The target is a BTB domain-containing protein from Manduca sexta.

Target sequence: MHFVHDTTENRTNTVESPFETDVLRDILIFIYSNTAPRVGEMPDKLLEAADYYQLDRLKEMCVRVLRAKLTVENAIDTLQLADKYRDESLKQATIHFIRDQSPHSIMNSEGWANLKCLRLLTIISRCFVEDDYDPDILKQYITDNEKLNT

Starting binder sequence: QKKSEKTEEAGKELKKELEDIVIRYWKKRQRRRRRGGGESEEERREEERDLKELAEALAAIAERFAAAAQ

Here is the predicted structure of the unmutated complex.
């Protein structure tokens, strides 16, 4: 079976899709070949599209790339993605990475400066001070804050 | 608007307070780890007290965040 991206379909598909052309191209390639050539360049954008189109295997590929590429500069953005898509494995990996950094490094990052979600700020804060991270304890405090924030 | 600026400034102050609390308790944790802490009953009780105090401080900050957002 062949998918052909032509001029007529491009106009119609562009209007029907919330995603950029190169993201959609990788989605189509994935459907037919089970590969995503740009997953290393744009795992965050592909994760959003994969979730939208319910492509679980592509989501797993994106999560693996995000996990493998964790840095101080991207850790908070990655935590936000893990929280948004409810990926507990990525969330725990990202929290573990952040916990291994000094709080000064994380707090100086652009991701920390831009983070306004109190729930995530609390999660990060606790990971620096608790010897045994227990997400169930944090869930109790986070739930109370969500009622106040919403 | 002045209300929006006040809310944003209150948020920055609360975030700074959070940072100071985290650094204080992180330093306590690092000091205990260097001494091989966490094995004695007294050190465990100290950690439990610190974690309870931290949880209470975070809850108070969360309430102030919500009040500033109104």
């Amino acid at each position: 079976m062949h998918f052909v991206h032509d001029t007529t379909e491009n106009r119609t598909n562009t209007v029907e899709s919330p995603f950029e052309t190169d993201v959609l191209r990788d989605i189509l390639i994935f459907i037919y070949s089970n590969t995503a050539p740009r997953v290393g360049e744009m795992p965050d954008k592909l994760l959003e599209a994969a979730d939208y189109y319910q492509l679980d295997r592509l989501k797993e590929m994106c999560v693996r790339v995000l996990r493998a590429k964790l840095t101080v500069e991207n850790a908070i953005d990655t935590l936000q993605l893990a929280d948004k898509y409810r990926d507990e494995s990525l969330k725990q990996a990202t929290i573990h990475f952040i916990r291994d950094q000094s709080p000064h490094s994380i707090m100086n990052s652009e991701g920390w400066a831009n983070l306004k979600c109190l729930r995530l700020l609390t999660i990060i804060s606790r990971c620096f001070v608790e010897d045994d991270y227990d997400p169930d304890i944090l869930k109790q405090y986070i739930t109370d804050n969500e009622k106040l924030n919403t | 608007q002045k209300k929006s600026e006040k809310t944003e400034e209150a948020g920055k102050e609360l975030k700074k307070e959070l940072e100071d609390i985290v650094i204080r308790y992180w330093k306590k944790r690092q000091r205990r780890r260097r001494r091989g802490g966490g094995e004695s009953e007294e050190e465990r009780r100290e950690e439990e007290r610190d974690l309870k105090e931290l949880a209470e401080a975070l809850a108070a900050i969360a309430e102030r965040f919500a009040a500033a957002a109104q």

Every structure and every statement about binding here comes from computation, not from experimental measurement.

## Trial 1

Glu47, in the binder's second helix, lies near the target's Asp131, another negative charge. What does Glu47Arg do?

Prediction: The mutation is expected to help, and this design becomes the running best. Arg47 rests against Asp131, and the binder's Arg32 gains a salt bridge to the same aspartate. Replacing repulsion with attraction is the likely reason.

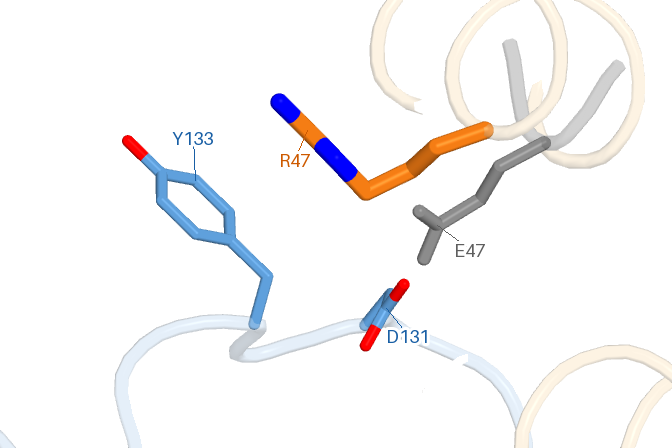
Glu47Arg near Asp131 and Tyr133, with the old side chain gray, the new one orange and the target's residues blue. Throughout, dashed lines are the polar contacts of just the one model drawn; the discussion ignores those that don't recur across predictions.

## Trial 2

Leu18, in the binder's first helix, touches the target's Trp112 and Leu121, while Phe65, in the second, has no consistent contact. How do Leu18Tyr and Phe65Val fare together?

Prediction: This is expected to be a weaker binder, and both mutations are dropped. Tyr18 keeps Leu121 and hydrogen-bonds to the target's Ser125 but leaves Trp112, while Val65 makes no lasting contact. Tyrosine may fit poorly here, though either mutation could be responsible.

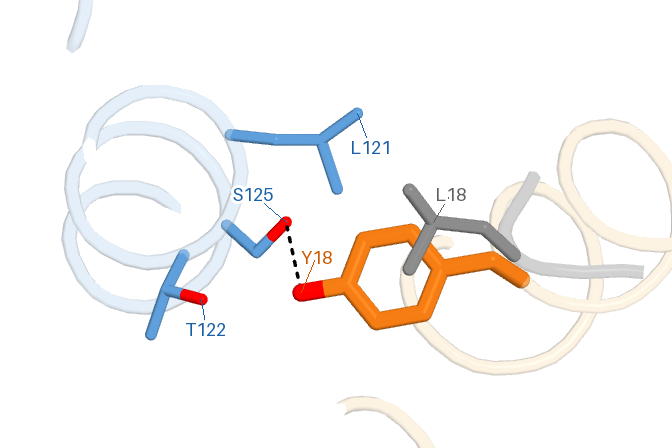
Leu18Tyr beside the target's Leu121, Thr122 and Ser125, with the old binder laid onto the new pose.

## Trial 3

Val22, in the first helix, sits against the target's Met107, Ser125 and Phe128. Leu54, in the second, touches only Val129. What follows from Val22Thr with Leu54Phe?

Prediction: A much stronger binder is expected, and both mutations enter the running best. Thr22, similar in shape to valine, keeps those contacts and adds a hydrogen bond to Ser125. Phe54 spreads across Ser125, Arg126 and Val129 on a target helix, and the binder's Leu58 now meets Arg126. Both the hydroxyl and the broader ring could contribute.

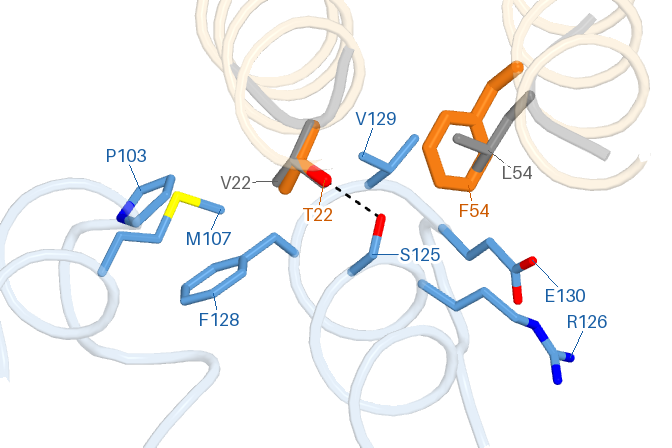
Val22Thr and Leu54Phe among the target's Met107, Ser125, Arg126, Phe128 and Val129.

## Trial 4

Phe54 covers the target's Ser125, Arg126 and Val129, and Leu58, one turn along, touches Thr122 and Arg126. What happens with Phe54Leu and Leu58Met?

Prediction: The pair is expected to hurt badly and is not kept. Leu54 reaches only Val129, while Met58 trades Thr122 for Ser125. Thr22 is still present, so it cannot sustain the gain in this combination. Losing the ring is a plausible cause, but Met58 may share the blame.

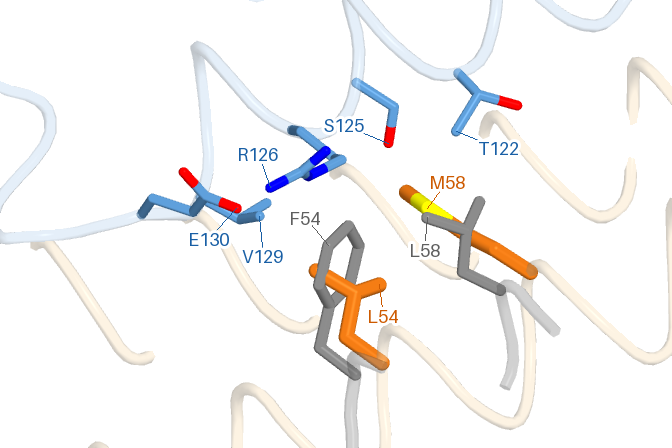
Phe54Leu and Leu58Met by the target's Thr122, Ser125, Arg126 and Val129.

## Trial 5

Phe54 lies on the target's Ser125, Arg126 and Val129. What is the effect of Phe54Met alone?

Prediction: This design is expected to be a far weaker binder, so Phe54 stays. Met54 touches the same three residues, although the binder's Trp26 loses the target's Ser102 and Leu58 loses Thr122. A flat, rigid ring probably fills this surface better than a flexible chain with the same neighbors.

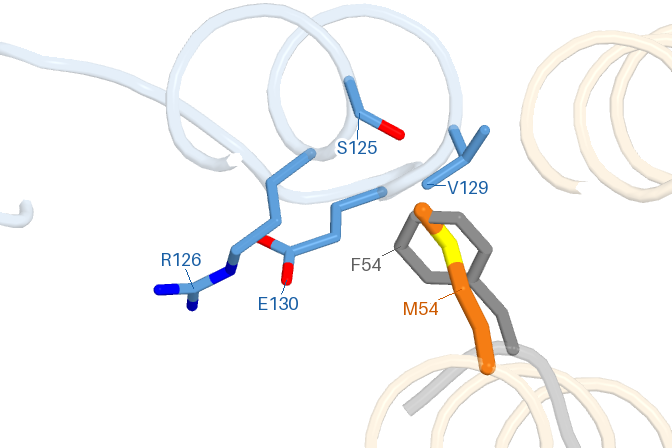
Phe54Met beside the target's Ser125, Arg126, Val129 and Glu130.

## Trial 6

Glu39, in the binder's loop, has no regular target partner, and in the running best Phe65 touches the target's Leu118. How does Glu39His with Phe65Met compare?

Prediction: Little change is expected, and neither is adopted. His39 also finds no partner, and Met65 keeps the Leu118 contact, which apparently suits either hydrophobic side chain.

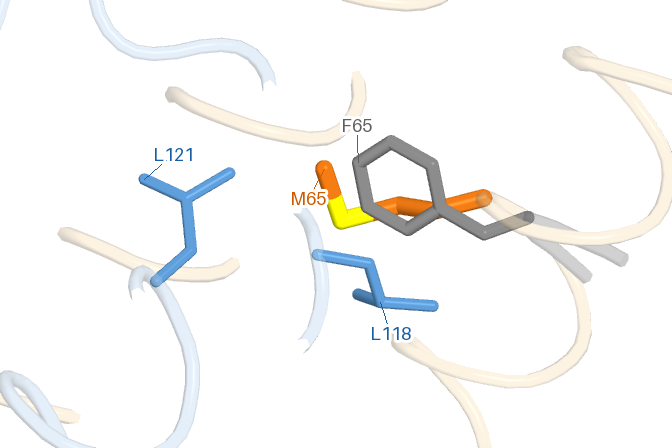
Phe65Met near the target's Leu118 and Leu121.

## Trial 7

In the second helix, Leu51 touches the target's Val129, while Ala69 has no stable contact. What do Leu51Glu and Ala69Gln do?

Prediction: Expected binding is about the same, and the running best stands. Glu51 meets the target's Glu130 and hydrogen-bonds to the backbone of Asp131, but brings like charges together, so gain and cost may cancel. Gln69 finds no partner.

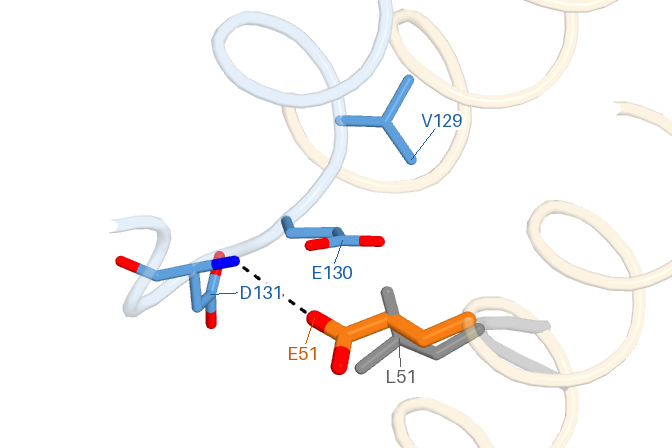
Leu51Glu beside the target's Val129, Glu130 and Asp131.

## Trial 8

The binder's loop residue Glu39 holds no lasting contact with the target. Does Glu39His matter on its own?

Prediction: It is expected neither to help nor to hurt, and Glu39 remains. His39 also stays clear of the interface, which probably explains the tolerance.

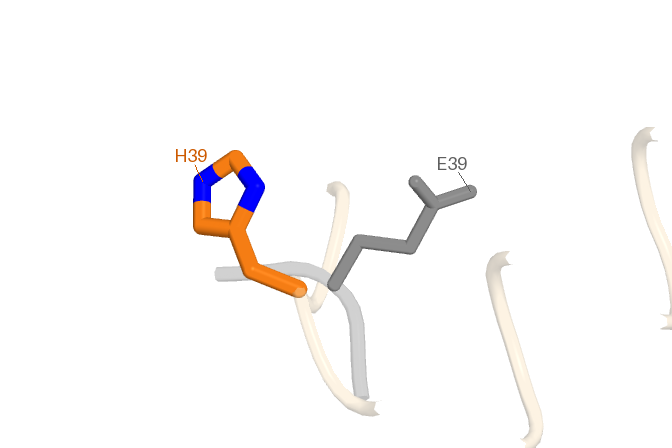
Glu39His, with the old binder laid onto the new pose and no target residue close enough to draw.

## Trial 9

Ile23, in the first helix, touches the target's His104 and Met107, and Leu58 touches Thr122 and Arg126. What comes of Ile23Leu with Leu58Phe?

Prediction: These mutations are expected to hurt, and both are discarded. Leu23 keeps its neighbors and adds Pro103, but Phe58 loses Arg126, and the binder's Trp26 loses Ser102. The lost packing may outweigh the gain, though neither mutation is isolated.

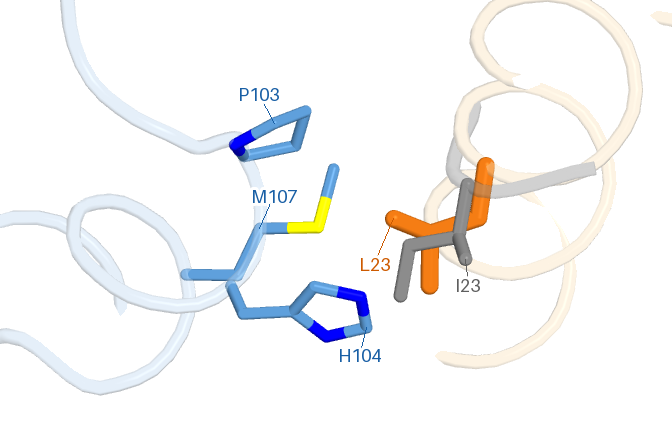
Ile23Leu against the target's Pro103, His104 and Met107.

## Trial 10

The binder's Leu51 rests on the target's Val129. What does Leu51Glu do by itself?

Prediction: No appreciable difference is expected, so Leu51 stays. Glu51 again touches Glu130 and bonds to the Asp131 backbone. That hydrogen bond may just offset the nearby like charge and the lost Val129 contact.

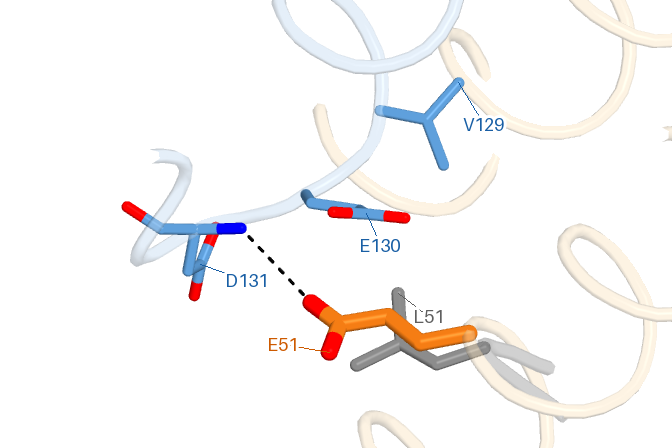
Leu51Glu alone, near the target's Val129, Glu130 and Asp131.

## Trial 11

Ala69, near the binder's C-terminus, has no consistent target contact. How does Ala69Gln fare alone?

Prediction: Expected binding is essentially unchanged, and the mutation is left out. Even the longer glutamine forms no lasting contact, suggesting that this position contributes little.

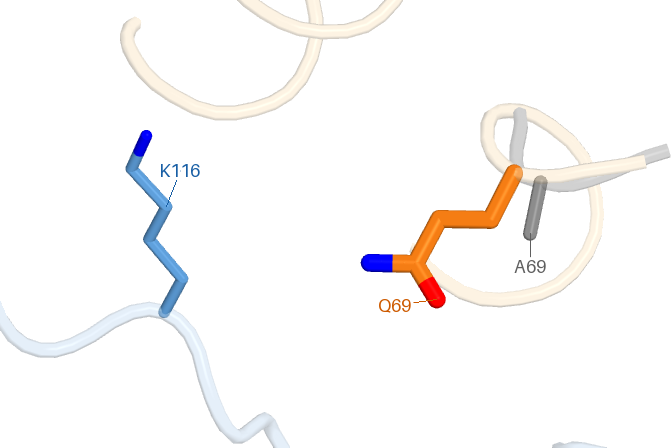
Ala69Gln and the target's Lys116, with the old binder laid onto the new pose.

## Trial 12

In the first helix, Leu18 now touches the target's Leu121 and Ser125, and Tyr25 touches Val129. What about Leu18Ser with Tyr25Val?

Prediction: A much weaker binder is expected, and neither mutation is kept. Ser18 hydrogen-bonds to Ser125 but gives up Leu121, while Val25 still reaches Val129. The binder also loses the hydrogen bonds from Thr22 to Ser125 and from Arg29 to the Phe128 backbone. Shrinking two side chains probably loosens the helix's fit, and Ser18 may compete with Thr22 for its partner.

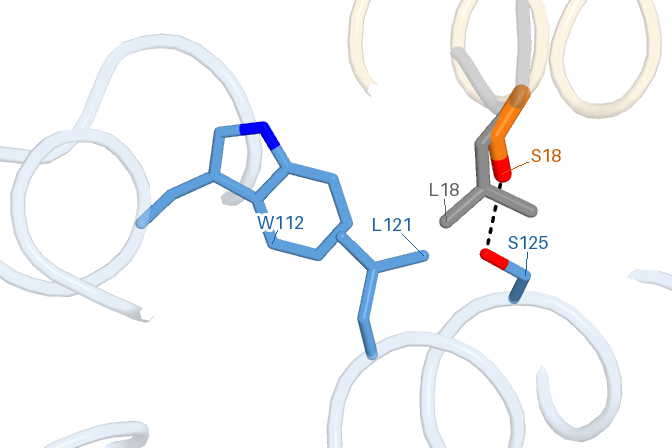
Leu18Ser near the target's Trp112, Leu121 and Ser125.

## Trial 13

Leu51 has one target contact, Val129. What is the result of Leu51Trp?

Prediction: The design is expected to bind about as well as the running best, which is retained. Trp51 spans Arg126, Val129 and Glu130, yet the extra contacts bring no clear benefit. With leucine, glutamate and tryptophan all comparable, this looks like a permissive edge of the interface.

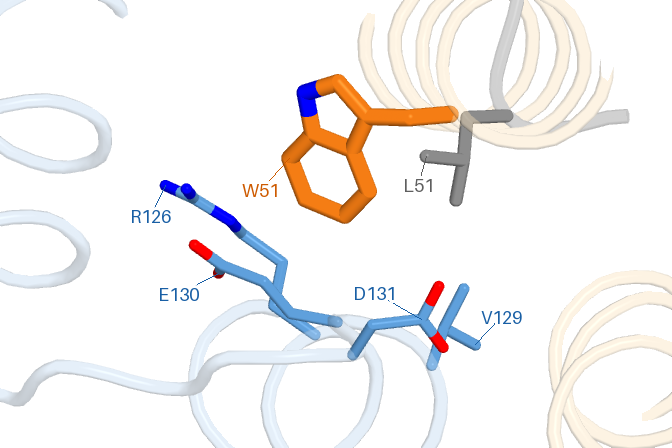
Leu51Trp by the target's Arg126, Val129, Glu130 and Asp131.

## Trial 14

The binder's Phe65 leans on the target's Leu118. What does Phe65Met do alone?

Prediction: The expected effect is negligible, and Phe65 stays. Met65 preserves the contact, so an aromatic ring seems unnecessary here, unlike at position 54.

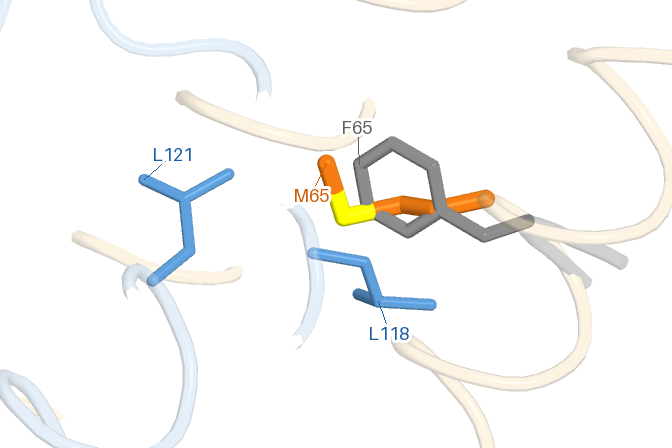
Phe65Met alone, beside the target's Leu118 and Leu121.

## Trial 15

Lys15, in the first helix, touches the target's Trp112 and hydrogen-bonds to the backbone of Trp112, Ala113 and Leu115. Phe54 covers Ser125, Arg126 and Val129. How do Lys15Trp and Phe54Asp fare?

Prediction: They are expected to hurt severely and are rejected. The binder can no longer be placed reliably, so its new contacts are unknown. Tryptophan lacks lysine's ammonium group for bonding to several backbone carbonyls, and aspartate puts a small charged group where the ring was. Either could be damaging.

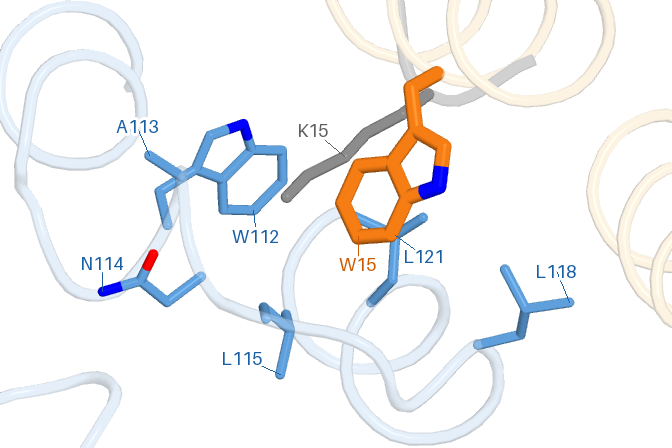
Lys15Trp near the target's Trp112, Ala113, Asn114 and Leu115.

## Trial 16

In the second helix, Lys52 has no regular target contact, and Ala62 touches the target's Leu118. What follows from Lys52Gly with Ala62Met?

Prediction: Neither a stronger nor a weaker binder is expected, and the running best holds. Gly52 has no partner, while Met62 keeps Leu118 and adds Thr122. The added contact may matter little, or glycine's poor helix propensity may offset it.

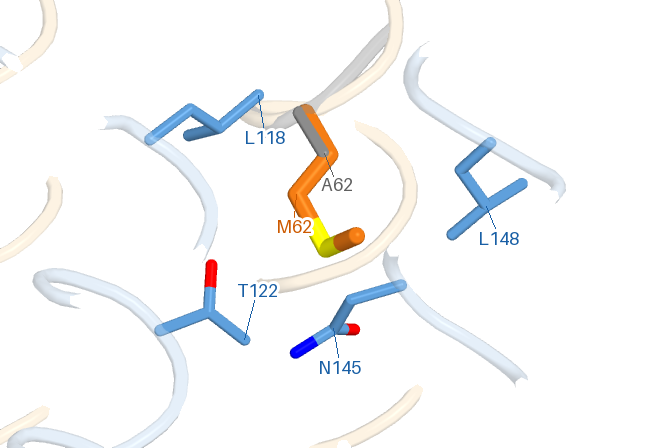
Ala62Met near the target's Leu118 and Thr122, with the old binder laid onto the new pose.

## Trial 17

Glu48, next to Arg47 in the binder's second helix, has no persistent target contact. What does Glu48Arg do?

Prediction: It is expected to make little difference and is not adopted. Arg48 finds no partner either. The same charge reversal at position 47 probably helps because that side chain lies near Asp131.

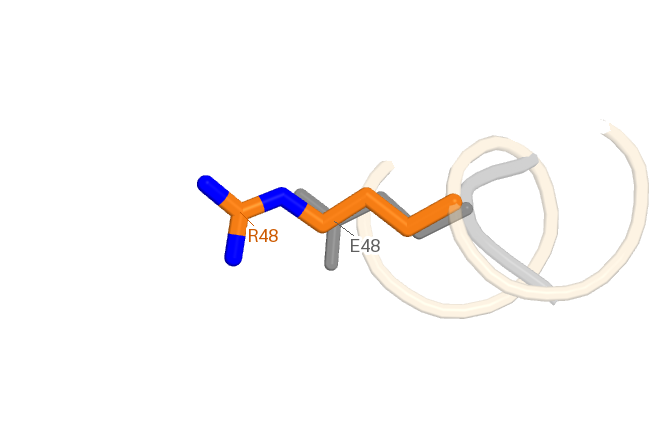
Glu48Arg, with no target residue close enough to draw.

## The overall best

The best design comes from Trial 3 and carries Val22Thr, Glu47Arg and Leu54Phe. It is expected to be a far stronger binder than the starting design, and its interface is predicted with confidence.

Final binder sequence: QKKSEKTEEAGKELKKELEDITIRYWKKRQRRRRRGGGESEEERRERERDLKEFAEALAAIAERFAAAAQ

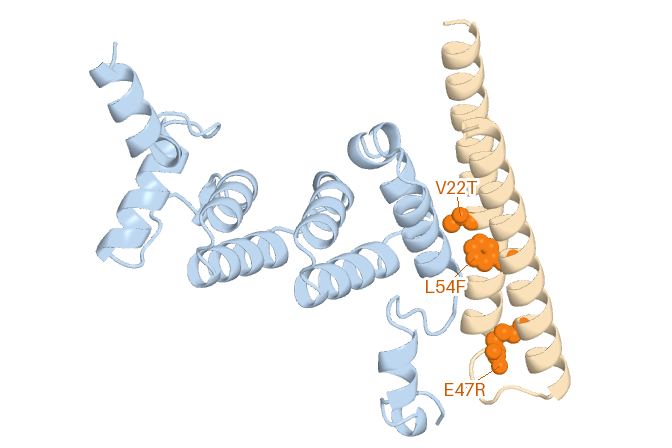
The final complex, with the target pale blue, the binder pale orange and the side chains that differ from the start as orange spheres.

## What the target wants

The predictions favor two binder helices meeting around the target's Ser125 to Val129. The clearest preference is phenylalanine at binder position 54, across Ser125, Arg126 and Val129. Threonine at 22 offers compact packing and a hydrogen bond to Ser125, though its own benefit is never isolated. The target's Asp131 favors positive charge, and in the final model it forms salt bridges with the binder's Arg29, Arg32 and Arg47.

Lys15 bonds to the target's backbone, and Leu18, Ile23, Tyr25 and Leu58 supply hydrophobic packing. These are best kept, although each is changed only alongside another mutation. Glu19, bonded to the target's Trp112, and Trp26, against Pro103 and Phe128, also carry the modelled interface but are untested. Binder positions 39, 48, 51 and 69 tolerate the substitutions tried, and 65 accepts methionine.

The predictions argue against a smaller or flexible side chain at 54, an acid at 47, and shrinking 18 and 25 together. An added contact is not enough by itself, and a side chain's fit seems to matter more than how many residues it touches.